The starting design was a 71-residue helical minibinder, modelled against a Nudix hydrolase domain-containing protein from Streptomycetaceae.

Target sequence: MDEKSVIRAAGCVLWRRSPSDGGPEIALVHRPRYDDWSHPKGKLKRGEEPLRGAVREVLEETGVVCVPGAALPTVRYLAKGRPKEVRYWAAEPAGADGAHGTDEAGTDEDFVPNDEVDRLVWLPPDEARAWLTHDHDRALVDAFLDTLRSRA

Starting binder: MTHREKLEANMRMIQEMIAALAPIKEDEFALELIDIQYKRAKRNGDSPLAEAAARVYKEFEPIAKRKKAQQ

The two are predicted to dock like this:
Amino acid sequence: MDEKSVIRAAGCVLWRRSPSDGGPEIALVHRPRYDDWSHPKGKLKRGEEPLRGAVREVLEETGVVCVPGAALPTVRYLAKGRPKEVRYWAAEPAGADGAHGTDEAGTDEDFVPNDEVDRLVWLPPDEARAWLTHDHDRALVDAFLDTLRSRA
Amino acid sequence: MTHREKLEANMRMIQEMIAALAPIKEDEFALELIDIQYKRAKRNGDSPLAEAAARVYKEFEPIAKRKKAQQ
Repeated sequence: MDEKSVIRAAGCVLWRRSPSDGGPEIALVHRPRYDDWSHPKGKLKRGEEPLRGAVREVLEETGVVCVPGAALPTVRYLAKGRPKEVRYWAAEPAGADGAHGTDEAGTDEDFVPNDEVDRLVWLPPDEARAWLTHDHDRALVDAFLDTLRSRA
Repeated sequence: MTHREKLEANMRMIQEMIAALAPIKEDEFALELIDIQYKRAKRNGDSPLAEAAARVYKEFEPIAKRKKAQQ
């Protein structure tokens, strides 16, 4: 009963080294349906492994093929009374996708809008935290930064 | 950038993704991602990306199937 009623989703803190200064930048997506900024994520398909689902959803929402790295904390909350569990990984773009140019606001100039997402931005961590709409998304930025310090 | 330059850059990007997934035996997942990329490119009218995805898929599919058969 409980496991059957849980909404399962997966996503990534999608990040790169800035093409201009080498500092970390985090990809955020704007969803017009909710008018919010978040990390790319989506519902798992029936039987789908969460890591595969995360990479697939990042590709579908952002057009970026990514390579997952460190696992990040699972986020759990209620969505319209239903328990929701979201698995996350830090992930980096594969190849040339990490070199996309941005405008002054950080908007990805190669991004093509889709039904779920109408803007993609790349922002330094402090700005990403300020733009993110939800506290659990902000907490993921902190968790991601911890993984970078552990690698240093 | 020209269409050819975009095609070559896109092929390299997809090939790098395949290489990143190969050590963890996710070759069939890589084929799925290439197929998704192709479909998105076609829908968006991105001919260089669609062509790159189709070419890499054709090249990689027999390799992925051979590895699967050996497992």

The binder's second helix lay along a helix of the target. Binder F29 rested on target R52 and V55, L33 on V55 and L59, I36 on R56 and L59, and Q37 on L59, while N44 reached V112 in a target loop. From the first helix, binder M13, M17 and A20 touched target D97, V65 and V67 respectively, and E16 hydrogen-bonded to the backbone of target G95. Between the two helices, binder E26 formed a salt bridge with target R52.

All structures here were computer models, and every effect on binding was predicted from them rather than measured. Each step made one or more swaps in the template, meaning the best binder so far, and was compared with it.

## Step 1: L33F

Swapping L to F at position 33 made predicted affinity fall sharply. The leucine, on the second helix, had nestled against target V55 and L59, whereas the variant could not be placed on the target with confidence. Phenylalanine is also hydrophobic, so its larger, rigid ring may have been the wrong shape for this spot.

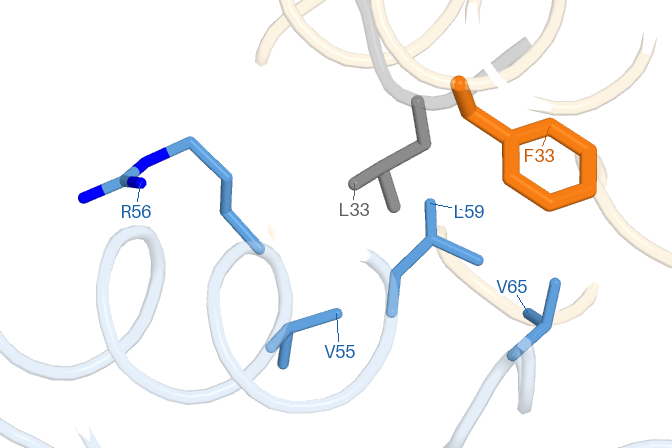
L33F beside target V55, R56, L59 and V65, with the old side chain gray, the new one orange and target residues blue. In every panel, a dashed line is a polar contact in that particular model; the text follows the consensus of the predictions, so the two can differ.

## Step 2: A20V

With A to V at position 20, the design scored below the template. The alanine had touched target V67 from the first helix, and no dependable binding pose emerged with valine. Its branched side chain may have crowded the contact, and it is also less at home in a helix.

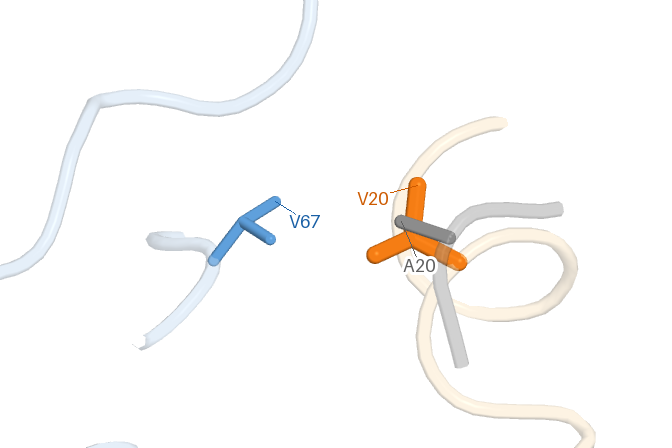
A20V next to target V67.

## Step 3: F29Y and L33V

This step paired F to Y at position 29 with L to V at position 33, and came out far behind in the prediction. The original residues had together covered target R52, V55 and L59; the variant's placement was uncertain. Either the added hydroxyl or the shorter valine could have disturbed that packing.

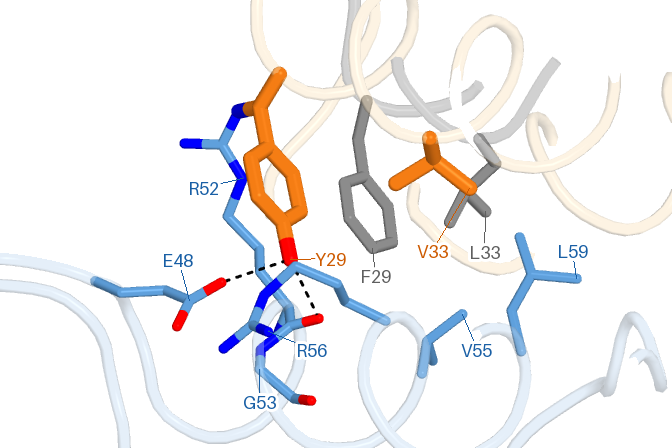
F29Y and L33V with nearby target residues, including R52, V55, R56 and L59.

## Step 4: L33H

Predicted affinity fell steeply for L to H at position 33. No reliable pose showed what replaced the leucine's contacts with target V55 and L59. Both a polar ring and a nonpolar one had now fared poorly here, suggesting that this patch suited leucine's flexible, aliphatic shape.

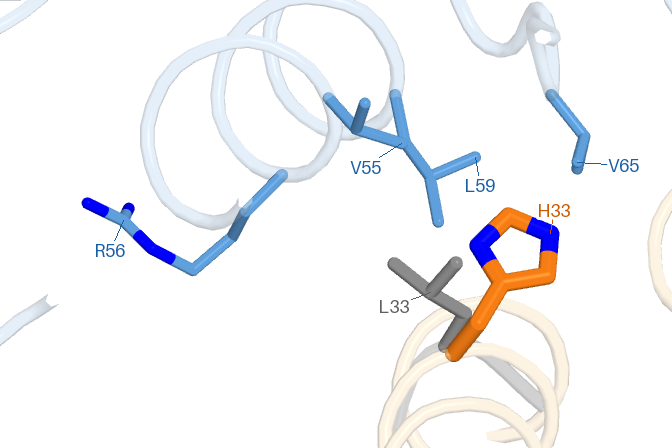
L33H laid onto the template's pose, near target V55, R56, L59 and V65.

## Step 5: M17Q and E28D

Two swaps, M to Q at position 17 and E to D at position 28, put the design ahead in the prediction. On the first helix, Q17 kept methionine's contact with target V65 and also reached A94. On the second, E28 had lacked a consistent partner, but the shorter D28 formed a salt bridge with target R52.

Other contacts shifted too. Binder I24 met target P68, E32 paired with target R52, and R40 hydrogen-bonded to the backbone of target E60, while A20 left target V67. The binder seemed to have settled a little differently, though neither swap could be credited alone. This became the template, with both carried forward.

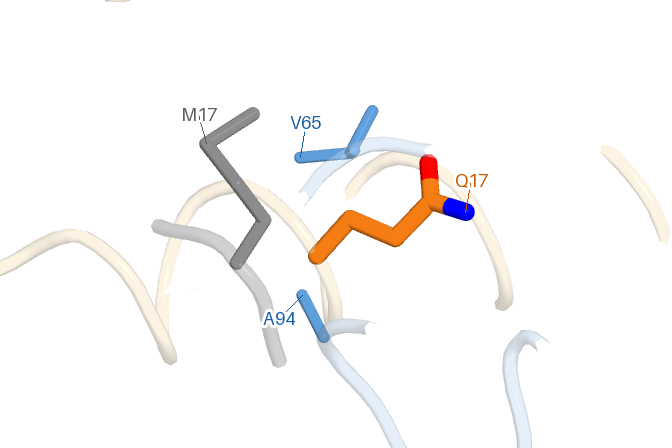
M17Q beside target V65 and A94.

## Step 6: I24T

Changing I to T at position 24 left the design behind the new template in the prediction. Isoleucine, at the end of the first helix, had leaned on target P68. Threonine made no lasting contact, and binder L33 also lost touch with target V55. A smaller, more polar side chain was probably a poorer partner for proline's nonpolar ring.

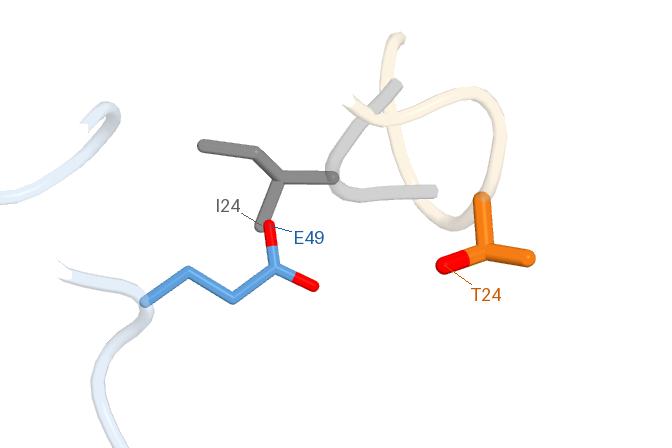
I24T near target E49, with the old binder laid onto the new pose.

## Step 7: E26D and I36N

The combination of E to D at position 26 and I to N at position 36 scored far below the template. Binder E26 had bridged to target R52 while lying near the like charge of E49, and I36 had lain across target R56, L59 and E60. The variant had no convincing pose. Putting a polar amide against L59 was a plausible cause, but the shortened loop acid could also have contributed.

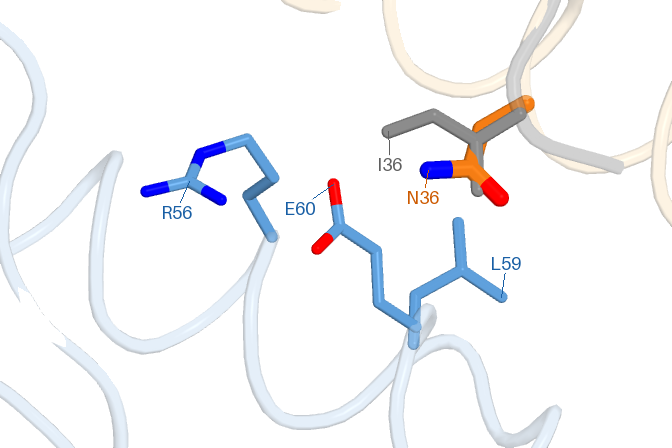
I36N among target R56, L59 and E60.

## Step 8: F29Q

Predicted affinity fell with F to Q at position 29. The ring had covered target R52 and V55. Glutamine still lay against R52 and hydrogen-bonded to its backbone, and binder Q37 picked up target V65, but position 29 no longer touched V55. The new contacts apparently did not repay the loss of hydrophobic cover.

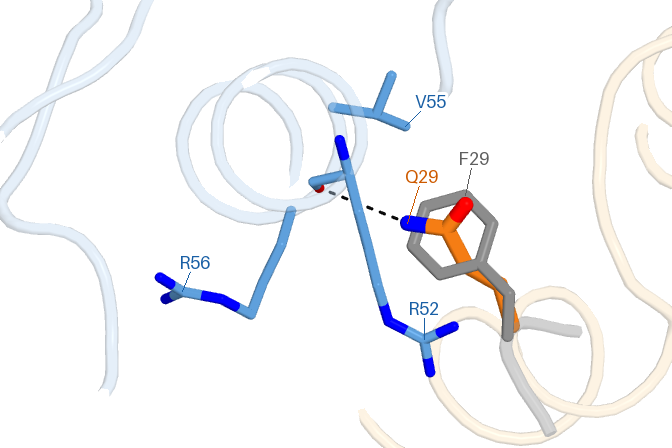
F29Q beside target R52, V55 and R56.

## Step 9: F29A

The swap of F to A at position 29 came out far behind in the prediction. Only a methyl group remained where the ring had met target R52 and V55, and the binder's position became uncertain. The larger drop than with glutamine suggested that this site needed a side chain long enough to reach the target helix.

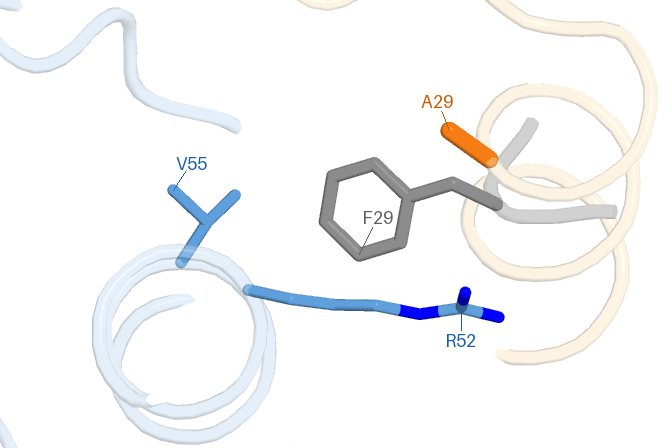
F29A laid onto the template's pose, with target R52 and V55.

## Step 10: F29I and L33V

Together, F to I at position 29 and L to V at position 33 caused a large fall in predicted affinity. The template's packing across target R52, V55 and L59 gave way to a poorly defined complex. Both replacements were hydrophobic, but smaller and branched close to the backbone, so shape probably mattered. Because step 3 also included V33, neither step showed how its swap at position 29 would fare alone.

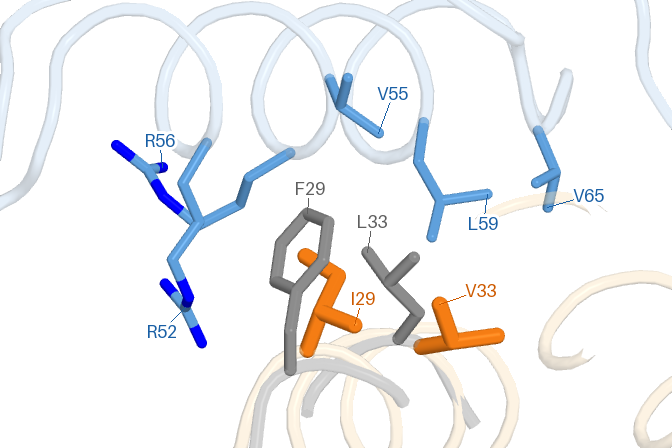
L33V and F29I facing target R52, V55, R56, L59 and V65.

## Step 11: A30L and K67R

With A to L at position 30 and K to R at position 67, the design scored above the template. These positions, on the second and third helices, had no consistent contact with the target before or after, so the contacts did not explain the gain. An effect on the binder's own fold was possible. Both swaps joined Q17 and D28 in the template.

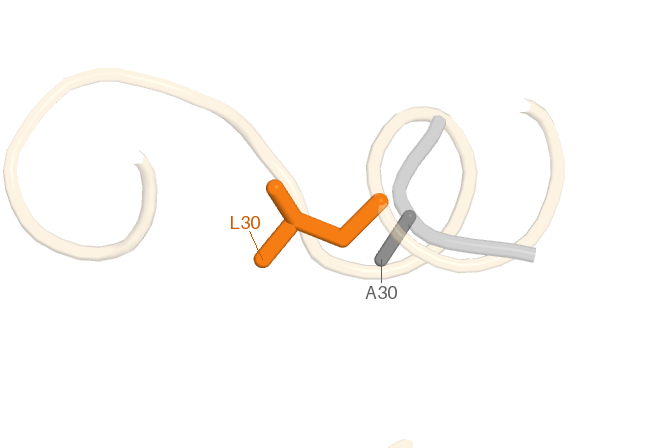
A30L, with no target residue close enough to be drawn.

## Step 12: E32L

Predicted affinity fell when the second helix took E to L at position 32. In this template, the glutamate formed a salt bridge with target K45, although it also sat near the negative charge of E48. Leucine removed both the attraction and the repulsion, and only grazed target R56. This charged corner seemed to offer little for a hydrophobic side chain.

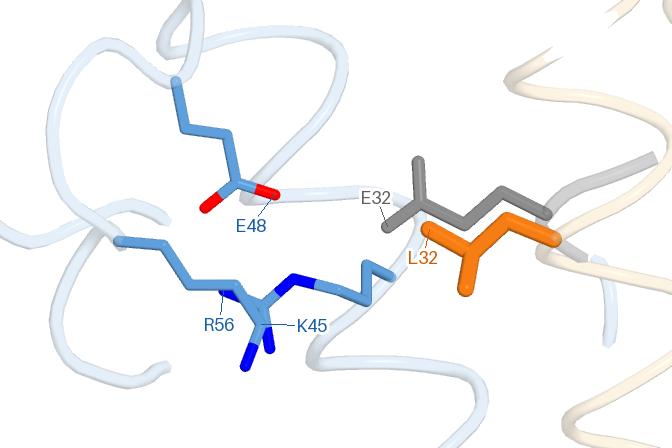
E32L near target K45, E48 and R56.

## Step 13: L21K and F29Q

A design carrying L to K at position 21 and F to Q at position 29 scored far below the template. Binder L21 had rested on target V67, and F29 on target R52 and V55; the variant found no clear placement. Q29 alone had cost less in step 8, which suggested an added penalty for bringing a charge up to V67, although the template had changed in between.

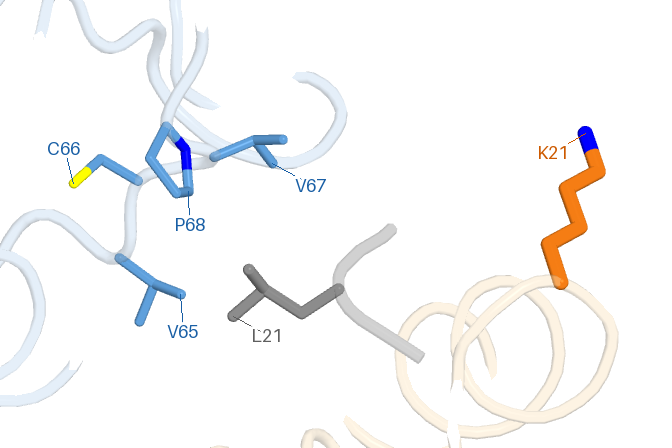
L21K laid onto the template's pose, alongside target V65, C66, V67 and P68.

## Step 14: E16N and I36K

Next came E to N at position 16 and I to K at position 36, and predicted affinity fell a long way. Binder E16 had no regular target partner by now, whereas I36 lay against target R56, L59 and E60. Lysine beside hydrophobic L59 and positive R56 was the likelier problem, echoing step 7, but with paired swaps and no trustworthy pose this remained an inference.

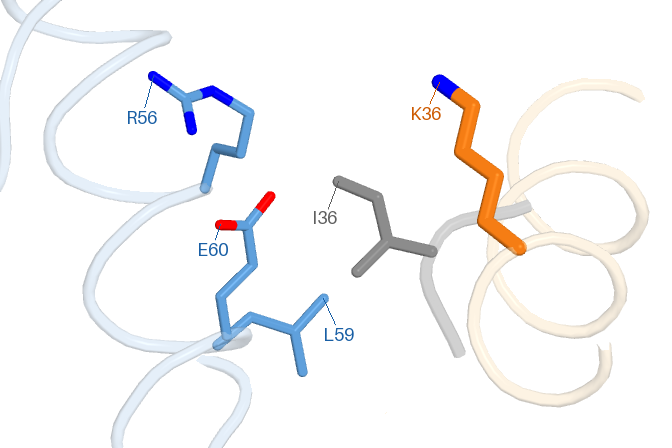
I36K with target R56, L59 and E60.

## Step 15: I24V and E32G

Swapping I to V at position 24 and E to G at position 32 left the design far behind in the prediction. The old side chains had supplied packing on target P68 and the salt bridge to K45, and the new complex was too uncertain to interpret. Valine may have fallen short of the proline, while glycine removed the charge and may have loosened the second helix.

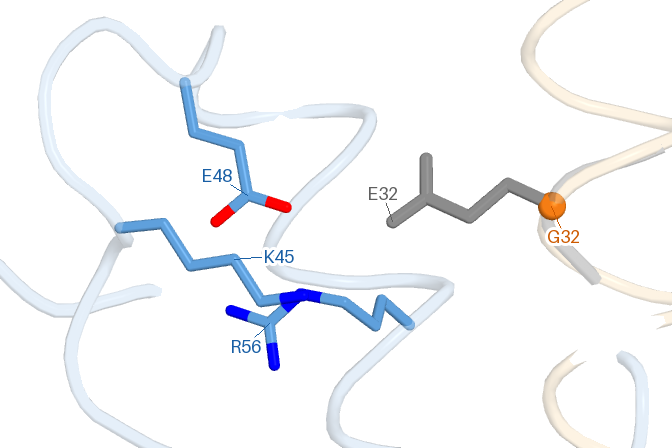
E32G laid onto the template's pose, near target K45, E48 and R56.

## Step 16: I24T and K58E

The pairing of I to T at position 24 and K to E at position 58 scored far below the template. As in step 6, threonine gave up the contact with target P68. Position 58, on the third helix, had no persistent target contact with either charge. The contacts did not explain why the drop was larger this time; the charge reversal or the different template might have mattered.

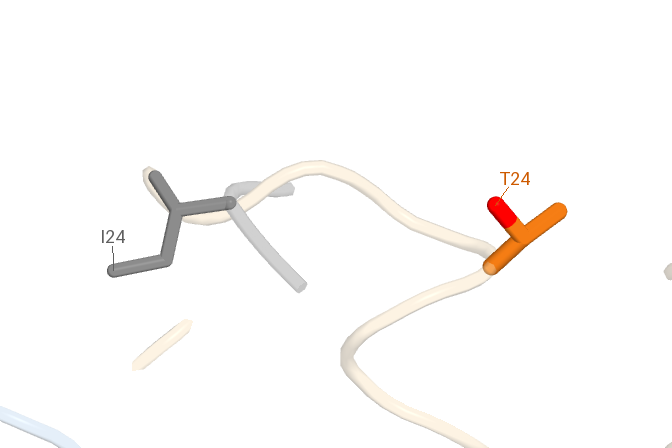
I24T with the old binder laid onto the new pose and no target residue near enough to be drawn.

## Step 17: K25F

Predicted affinity rose sharply with K to F at position 25. From the loop between the first two helices, lysine had touched only target L51. Phenylalanine kept that contact and spread onto R52, V55 and P68, while binder F29 gained a contact with target R56. The broad ring appeared to fill a largely nonpolar patch between the target's helix and strand, and the swap was kept.

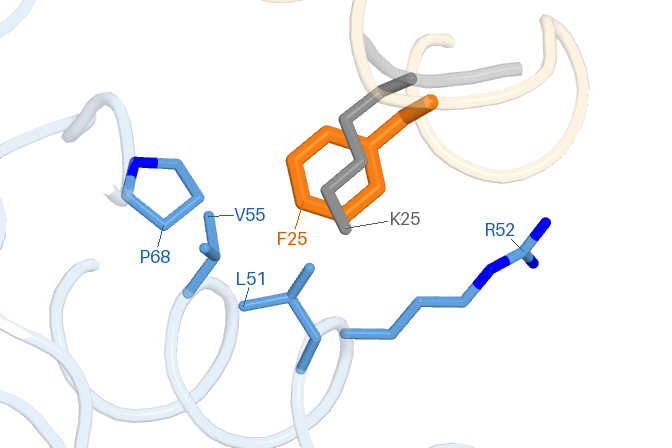
K25F among target L51, R52, V55 and P68.

The design from step 17 was the best overall and came out far ahead of the start in the prediction, with a confidently modelled interface. It carried M17Q, K25F, E28D, A30L and K67R.

Final binder: MTHREKLEANMRMIQEQIAALAPIFEDDFLLELIDIQYKRAKRNGDSPLAEAAARVYKEFEPIAKRRKAQQ

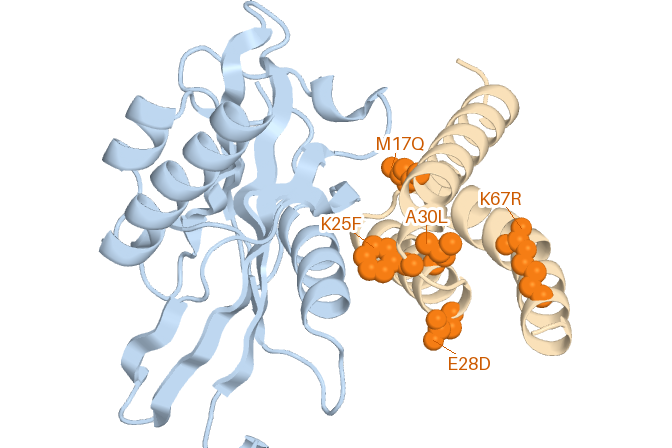
The final complex, with the target pale blue, the binder pale orange and side chains that differ from the start shown as orange spheres.

For this target, the predictions favored well-fitted hydrophobic cover along L51, V55 and L59 and the neighbouring stretch from V65 to P68. On the binder, that meant phenylalanine at positions 25 and 29, leucine at 33 and isoleucine at 24. Leucine at 21 and isoleucine at 36 belonged to the same surface, though they were changed only in paired swaps.

Around that core, the favored designs had polar side chains: acids at binder positions 28 and 32 for target R52 and K45, glutamine at 17 against target V65 and A94, and arginine at 40 for the backbone of target E60. The predictions argued against rings at binder position 33, valine in place of the small alanine at 20, smaller or more polar residues at 24 and 29, removing the acid at 32 and, less certainly, polar or charged residues at 21 and 36.